User: A tryptophan on a helix, with an arginine in the loop just beyond, marks this site on the CdiI immunity protein domain-containing protein from Kitasatospora. How does a nanobody meet it?

Target: MGWTAWDIPGWHDDPRLREFYKNAFHPELIDDIGVYRAEARAEDDHAARLRVSLDYLLERRPASVKEWWSLTRYSFRSEDELYAYLQELHDHFYGGRAEAPIAP

Starting nanobody: QVQLVESGGGLVQAGGSLRLSCAASRSILSEYSVGWYRQAPGKQRELVADIFTKGRTEYADSVKGRFTIARDNAKNTAYLQMNSLKPEDTAVYYCNAIRFRGGVEELWGQGTQVTVSS

Here is the predicted structure of the unmutated complex.
């Protein structure tokens, strides 16, 4: 019934994508998420999958905060907060946002 | 190769209590964020409780106020105290530990069955 990480495009094909979502958002690491910008912008298949996966999340908004916590261990207060954070991250990786977003 | 061992599961009547233990024999558990997951037959595995290296805890809404996660670093053990148990808490419970410093290391136990009868 609910969403799981298995629904993320590329999840099955890319161990680095799985590590990104499981680790980069973890409360112990999330303050350093900006270190992934170079990886996100690389000219390789992993970077392409990372962008597709983040686009999917922003377009479909498929995860509840509970499901996101189960995947990443990070507890957002609302789905609006989660997806605002992901939009800011997308802007940092691919748009004009100079600094990595600060996790609430 | 199992590096975490869960214990304390069993059969209990609704309203009862159990304490699950998660012991590490070769790893220093205080360096890890520890979580408890559960999985009932035919359902997805779900995270029910977390305790982070600095001591902050998080709980699923379905167990808040009834379950408490804790650790005892001197015994290298994490605990899940489960009070006011309900039949819907019936599941296999798995301990998970993850450390990031020095490289990512994730450990899982093999699970312990909790059955709550009405």

Advisor: Every structure and every effect on binding described here comes from computation, not experiment. Numbering runs sequentially along each chain, with no antibody scheme.

The nanobody's framework and CDR2 meet the target's W69 and R73, while its CDR loops also reach a stretch from K22 to L29. Each design changes the template, meaning the best nanobody so far.

User: In CDR2, E58 rests against the target's W69 and Y59 grazes it. True or false: E58->M/Y59->F would cost some binding.

Advisor: False; binding is predicted to improve, and this becomes the template. M58 packs against the target's W69 and S75, while F59 still only grazes W69. Methionine plausibly suits an aromatic neighbour better than charged glutamate does, though the two changes are not separated.

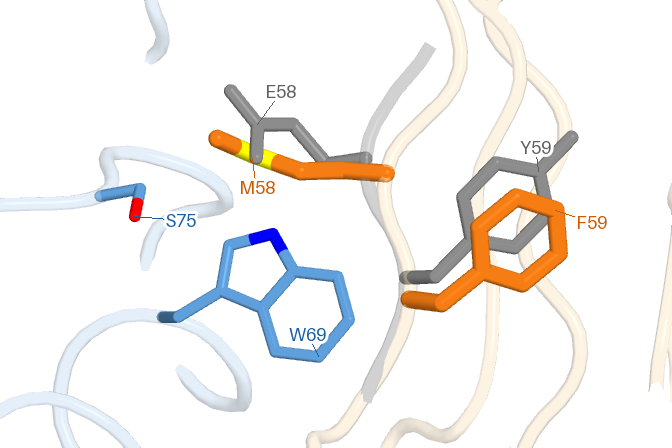
E58->M/Y59->F beside the target's W69 and S75, with old side chains gray, new ones orange and target residues blue. Each close-up shows one of several predicted models, with close polar atoms joined by dashes; the description keeps to bonds found in a majority of the models.

User: S33 in CDR1 hydrogen-bonds to the target's E28, and V104 in CDR3 brushes its N23. Is S33->A/V104->L worse than the template?

Advisor: Yes, far worse in the prediction. A33 touches E28 but has no hydroxyl to bond with, and L104 finds no steady partner. The framework also loses bonds to the target's K66 and S70, suggesting a shift in the wider fit.

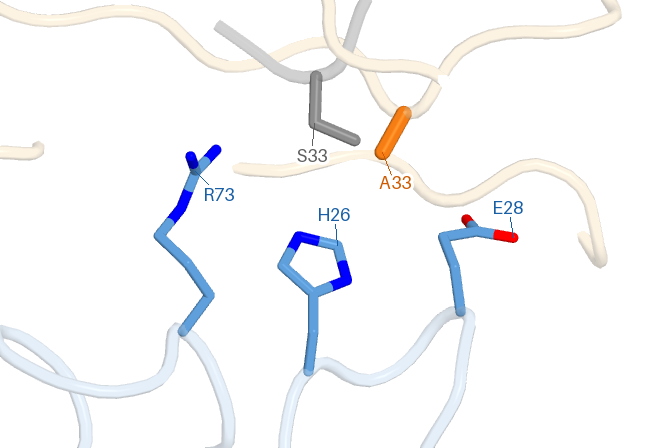
S33->A with the target's H26, E28 and R73.

User: I98 in CDR3 lightly touches the target's N23 and H26. What's the likely effect of S33->A/I98->V?

Advisor: Likely a loss in binding. A33 only skims the target's H26 and E28, V98 makes no lasting contact, and the same framework bonds disappear. The missing serine hydroxyl is a shared suspect, although each design carries another change.

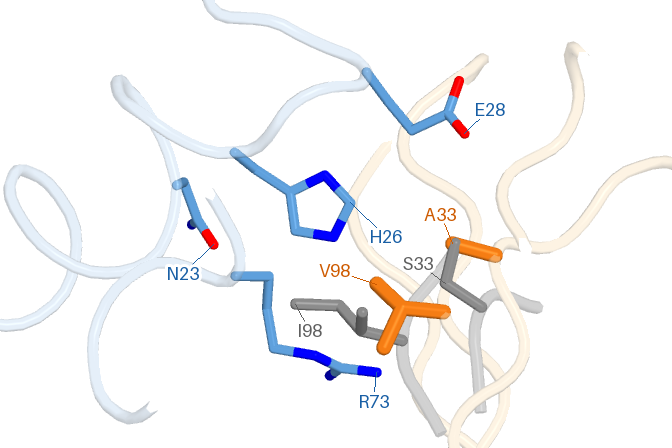
S33->A/I98->V with the target's N23, H26, E28 and R73.

User: V34 in CDR1 grazes the target's R73, and F100 in CDR3 lies against its N23, H26, E28 and L29. Is it correct to say that V34->I/F100->A outperforms the template?

Advisor: Incorrect; it is predicted to fall far short, with no reliable bound arrangement. Alanine cannot cover the surface that the ring does, a plausible cause, though I34 may contribute.

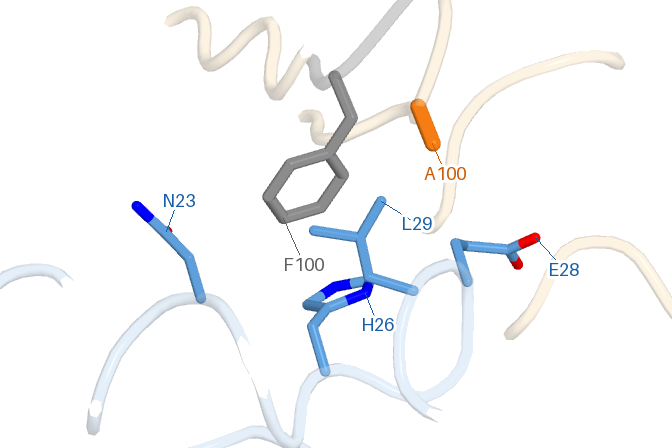
F100->A with the target's N23, H26, E28 and L29.

User: D50 in CDR2 hydrogen-bonds to the target's W69 and packs against W69 and R73, while F59 skims W69. What's the verdict on D50->S/F59->L?

Advisor: Unfavourable, with much weaker predicted binding and no trustworthy complex. Serine may be too small to fill the space beside W69 and R73, but its effect cannot be separated from that of L59.

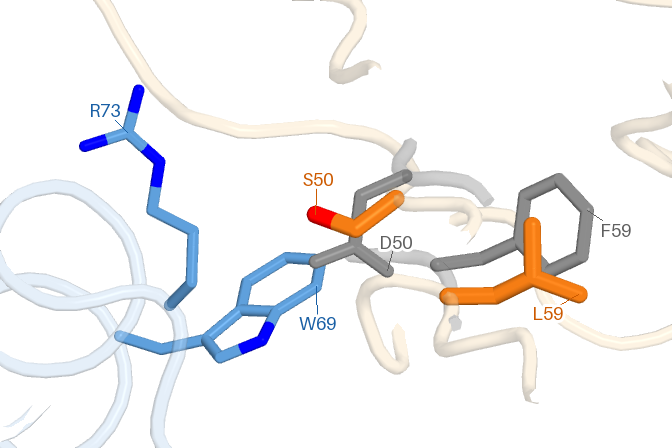
D50->S/F59->L with the target's W69 and R73.

User: G35 in CDR1 just reaches the target's R73. How would binding shift with G35->D/D50->H?

Advisor: It would probably weaken sharply, and the model cannot place the nanobody confidently. Aspartate adds bulk and charge where glycine has no side chain, and histidine's ring may fit poorly beside the target's W69.

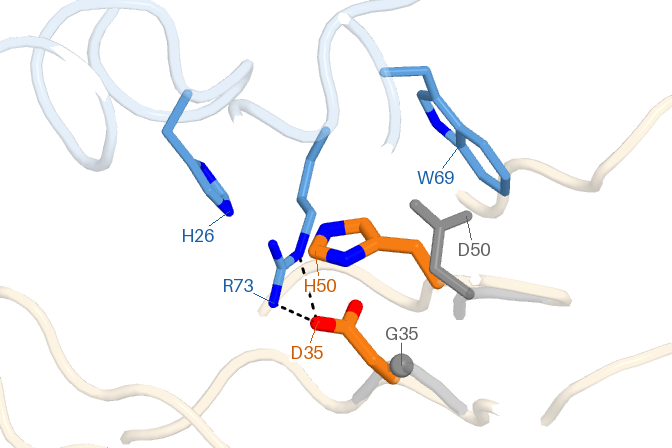
G35->D/D50->H with the target's H26, W69 and R73.

User: True or false: D50->Y/V104->Y, replacing residues next to the target's W69 and N23 respectively, would cost some binding.

Advisor: True, a large loss is predicted. No dependable complex emerges, so crowding by either tyrosine is only a guess.

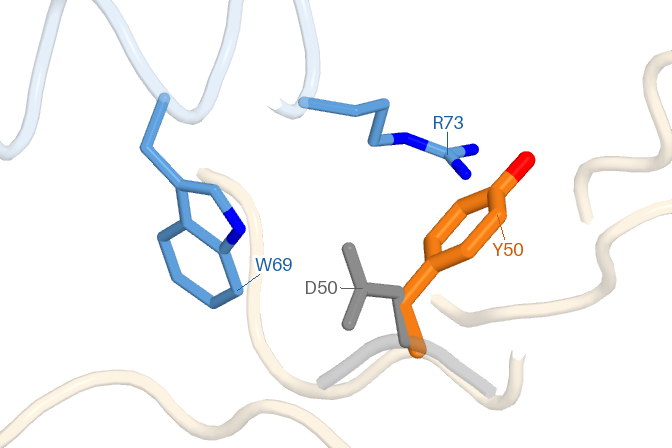
D50->Y, laid onto the earlier design's pose, with the target's W69 and R73.

User: F52 in CDR2 packs against the target's H26 and P27, while G102 in CDR3 has no steady contact. Is F52->L/G102->R worse than the template?

Advisor: No, it is predicted to be better, and both changes carry forward. L52 keeps the P27 contact, and R102 has no stable partner. The binder's S33 switches its hydrogen bond from the target's E28 to H26, and the binder's T53 regains packing and a backbone bond with E28. The smaller leucine may let CDR2 settle against this loop, though an indirect effect of R102 remains possible.

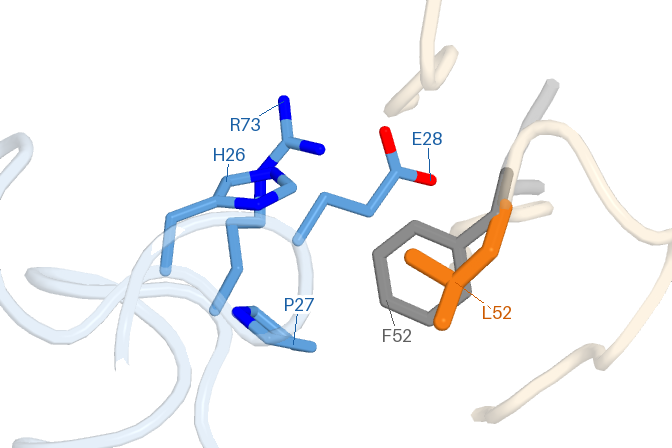
F52->L with the target's H26, P27, E28 and R73.

User: F59 still grazes the target's W69, and F100 covers its N23, H26, E28 and L29. What's the likely effect of F59->Y/F100->Y?

Advisor: Likely a loss in binding. Y59 touches W69 just as lightly, but Y100 no longer packs against E28, and the binder's L47 loses its packing on the target's R73. The added hydroxyl at 100 may displace the ring.

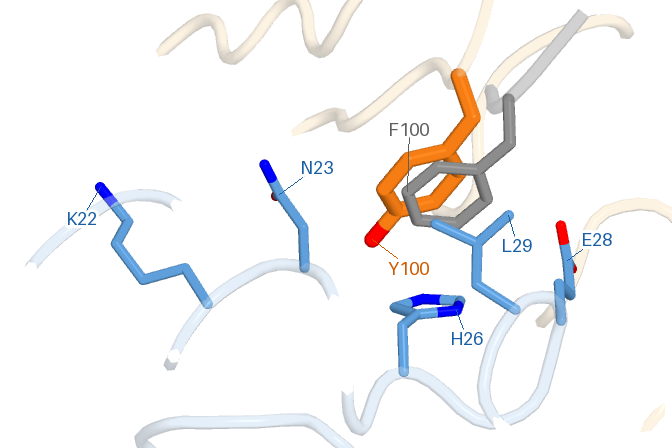
F100->Y with the target's K22, N23, H26, E28 and L29.

User: D50 now bonds to and packs against the target's W69, and F100 keeps its patch. Is it correct to say that D50->W/F100->L outperforms the template?

Advisor: Incorrect; predicted binding is far poorer, and no convincing complex forms. Tryptophan may be too bulky for position 50, while leucine offers less surface at 100.

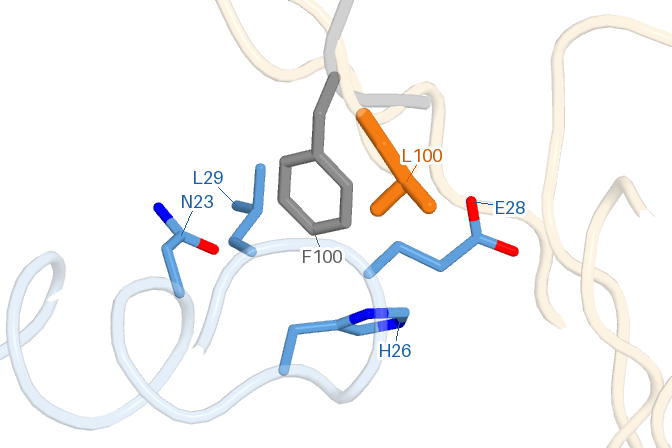
F100->L with the target's N23, H26, E28 and L29.

User: S33 hydrogen-bonds to the target's H26 and R73, and I98 brushes those residues and N23. What's the verdict on S33->Y/I98->A?

Advisor: Unfavourable: a steep predicted drop, with the nanobody's placement uncertain. Tyrosine's hydroxyl sits much farther out than serine's and probably cannot make the same bonds. Shortening I98 may also remove support.

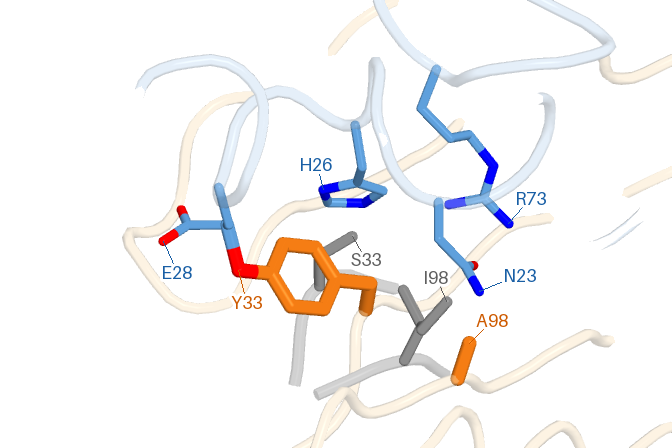
S33->Y/I98->A with the target's N23, H26, E28 and R73.

User: With D50 against the target's W69 and F100 against its N23 to L29 patch, how would binding shift with D50->M/F100->L?

Advisor: It would likely weaken. M50 packs against the target's W69 and R73, while L100 keeps H26, E28 and L29 but misses N23. This design differs from D50->W/F100->L only at 50 and keeps a defined complex, so flexible methionine appears to fit there better than tryptophan. The remaining deficit may come from L100.

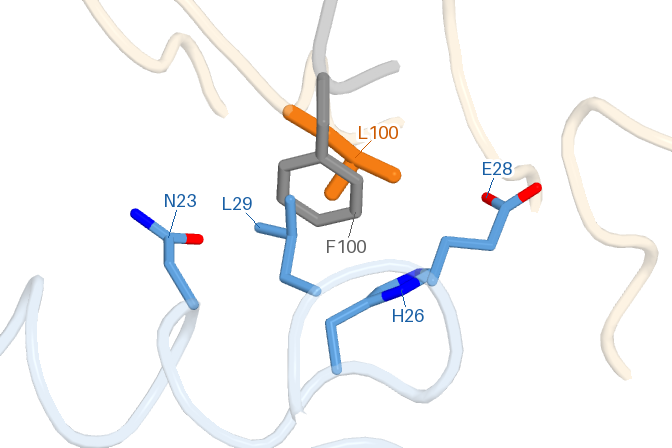
F100->L with the target's N23, H26, E28 and L29.

User: D50 bonds to the target's W69, which F59 skims. True or false: D50->L/F59->Y would cost some binding.

Advisor: False; it gains predicted binding and becomes the template. L50 packs against both W69 and R73, while Y59 remains peripheral. The binder's L47 gains a backbone bond to W69, and its E106 forms a salt bridge with R73. Leucine probably suits the indole ring and the arginine's hydrocarbon stem, leaving the charged tip to E106, although Y59 may share the credit.

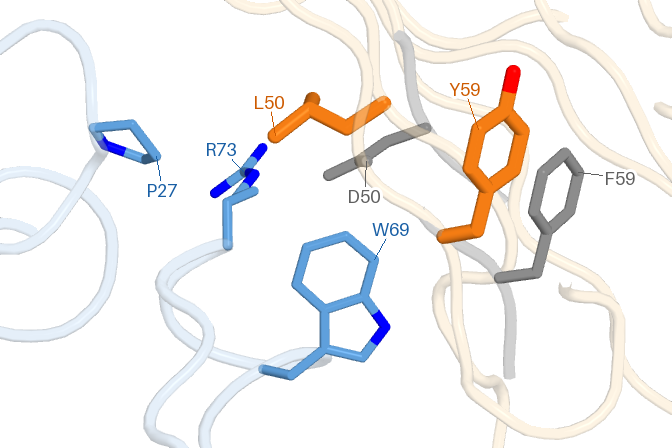
D50->L/F59->Y with the target's P27, W69 and R73.

User: L50 lies against the target's W69 and R73, and L52 against its P27 and E28. Is L50->E/L52->P worse than the template?

Advisor: Yes, much worse by prediction, with no credible docking. Glutamate puts charge where leucine packs, and proline may distort CDR2. Either could be responsible.

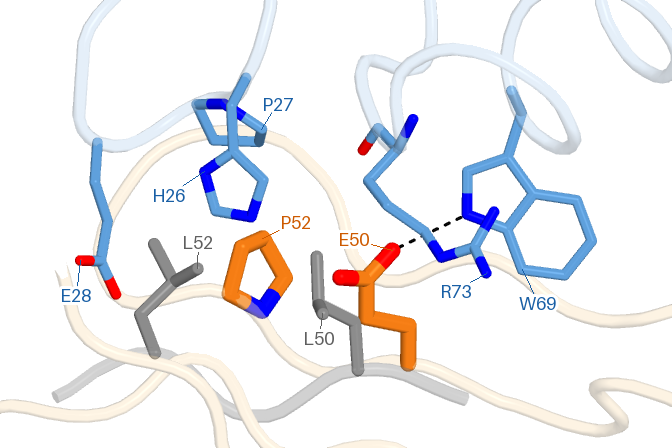
L50->E/L52->P with the target's H26, P27, E28, W69 and R73.

User: S33 bonds to the target's H26, and E106 in CDR3 pairs with its R73. What's the likely effect of S33->Y/E106->D?

Advisor: Likely a large loss, and the bound arrangement is unresolved. Tyrosine may again crowd position 33, while aspartate keeps the charge at 106 but may be too short to reach R73.

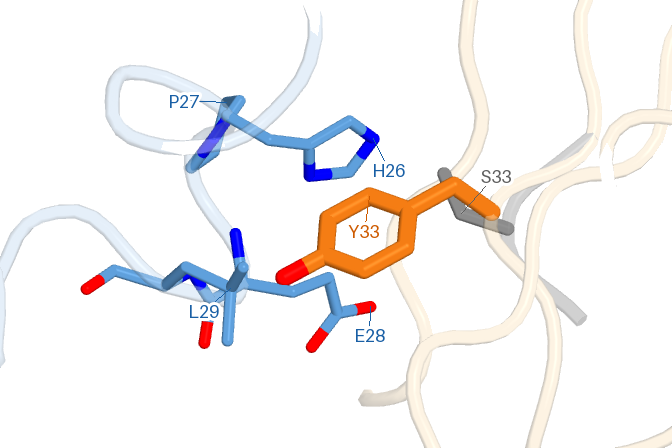
S33->Y, laid onto the earlier design's pose, with the target's H26, P27, E28 and L29.

User: L50 spans the target's W69 and R73, and F100 its N23, H26, E28 and L29. Is it correct to say that L50->F/F100->V outperforms the template?

Advisor: Incorrect; it is predicted to underperform badly. F50 keeps R73 but loses W69, and V100 misses N23. The binder's M58 packing and L47 backbone bond with W69 also vanish, suggesting that a ring at 50 disturbs this area, though V100 may add to the loss.

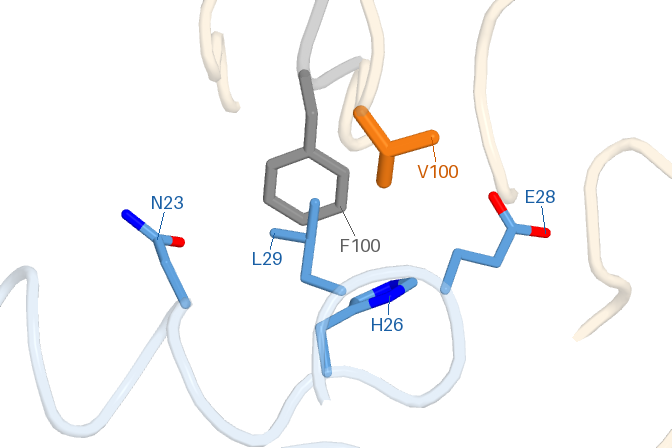
F100->V with the target's N23, H26, E28 and L29.

User: S33 bonds to the target's H26, which F100 also packs against. What's the verdict on S33->A/F100->W?

Advisor: Unfavourable, with far weaker predicted binding. A33 loses the hydrogen bond, and W100, despite its size, misses the target's N23 while keeping H26, E28 and L29. Shape seems to matter more than bulk at 100, but the two effects are entangled.

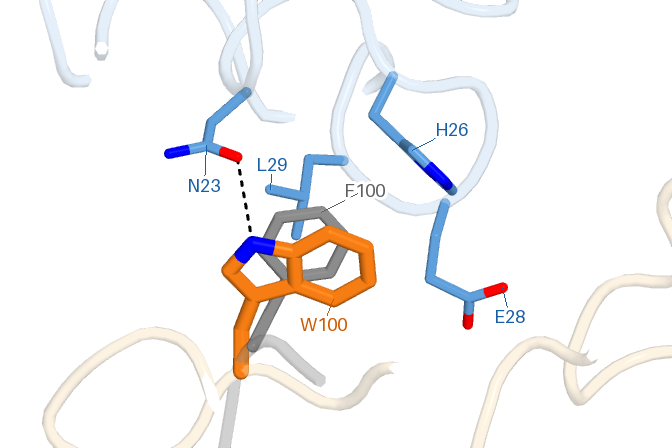
F100->W with the target's N23, H26, E28 and L29.

User: Which design is best overall?

Advisor: The one carrying D50->L/F52->L/E58->M/G102->R, with position 59 back at tyrosine. It is predicted to bind far better than the starting nanobody, with a confidently modelled interface.

Final nanobody: QVQLVESGGGLVQAGGSLRLSCAASRSILSEYSVGWYRQAPGKQRELVALILTKGRTMYADSVKGRFTIARDNAKNTAYLQMNSLKPEDTAVYYCNAIRFRRGVEELWGQGTQVTVSS

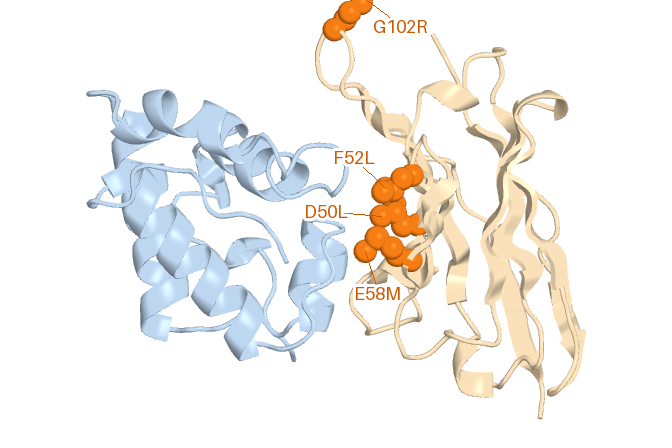
The final complex, with the target pale blue, the binder pale orange and side chains that differ from the start as orange spheres.

User: What does this target want from a binder?

Advisor: Around the target's W69 and R73, the predictions favor nonpolar side chains without rings: L47, L50 and M58 on the binder. Polar partners complete that patch, with the binder's Y37, N96 and E106 engaging R73 and its E46 pairing with the target's K66.

Along the target's N23 to L29 stretch, they favor a small hydroxyl at binder position 33 for H26, leucine at 52 for P27 and E28, threonine at 53 for E28, and phenylalanine at 100 across N23, H26, E28 and L29.

Because the changes come in pairs, individual preferences are inferences. Still, the predictions argue against rings, serine or glutamate at 50, alanine or tyrosine at 33, and every tested replacement of F100.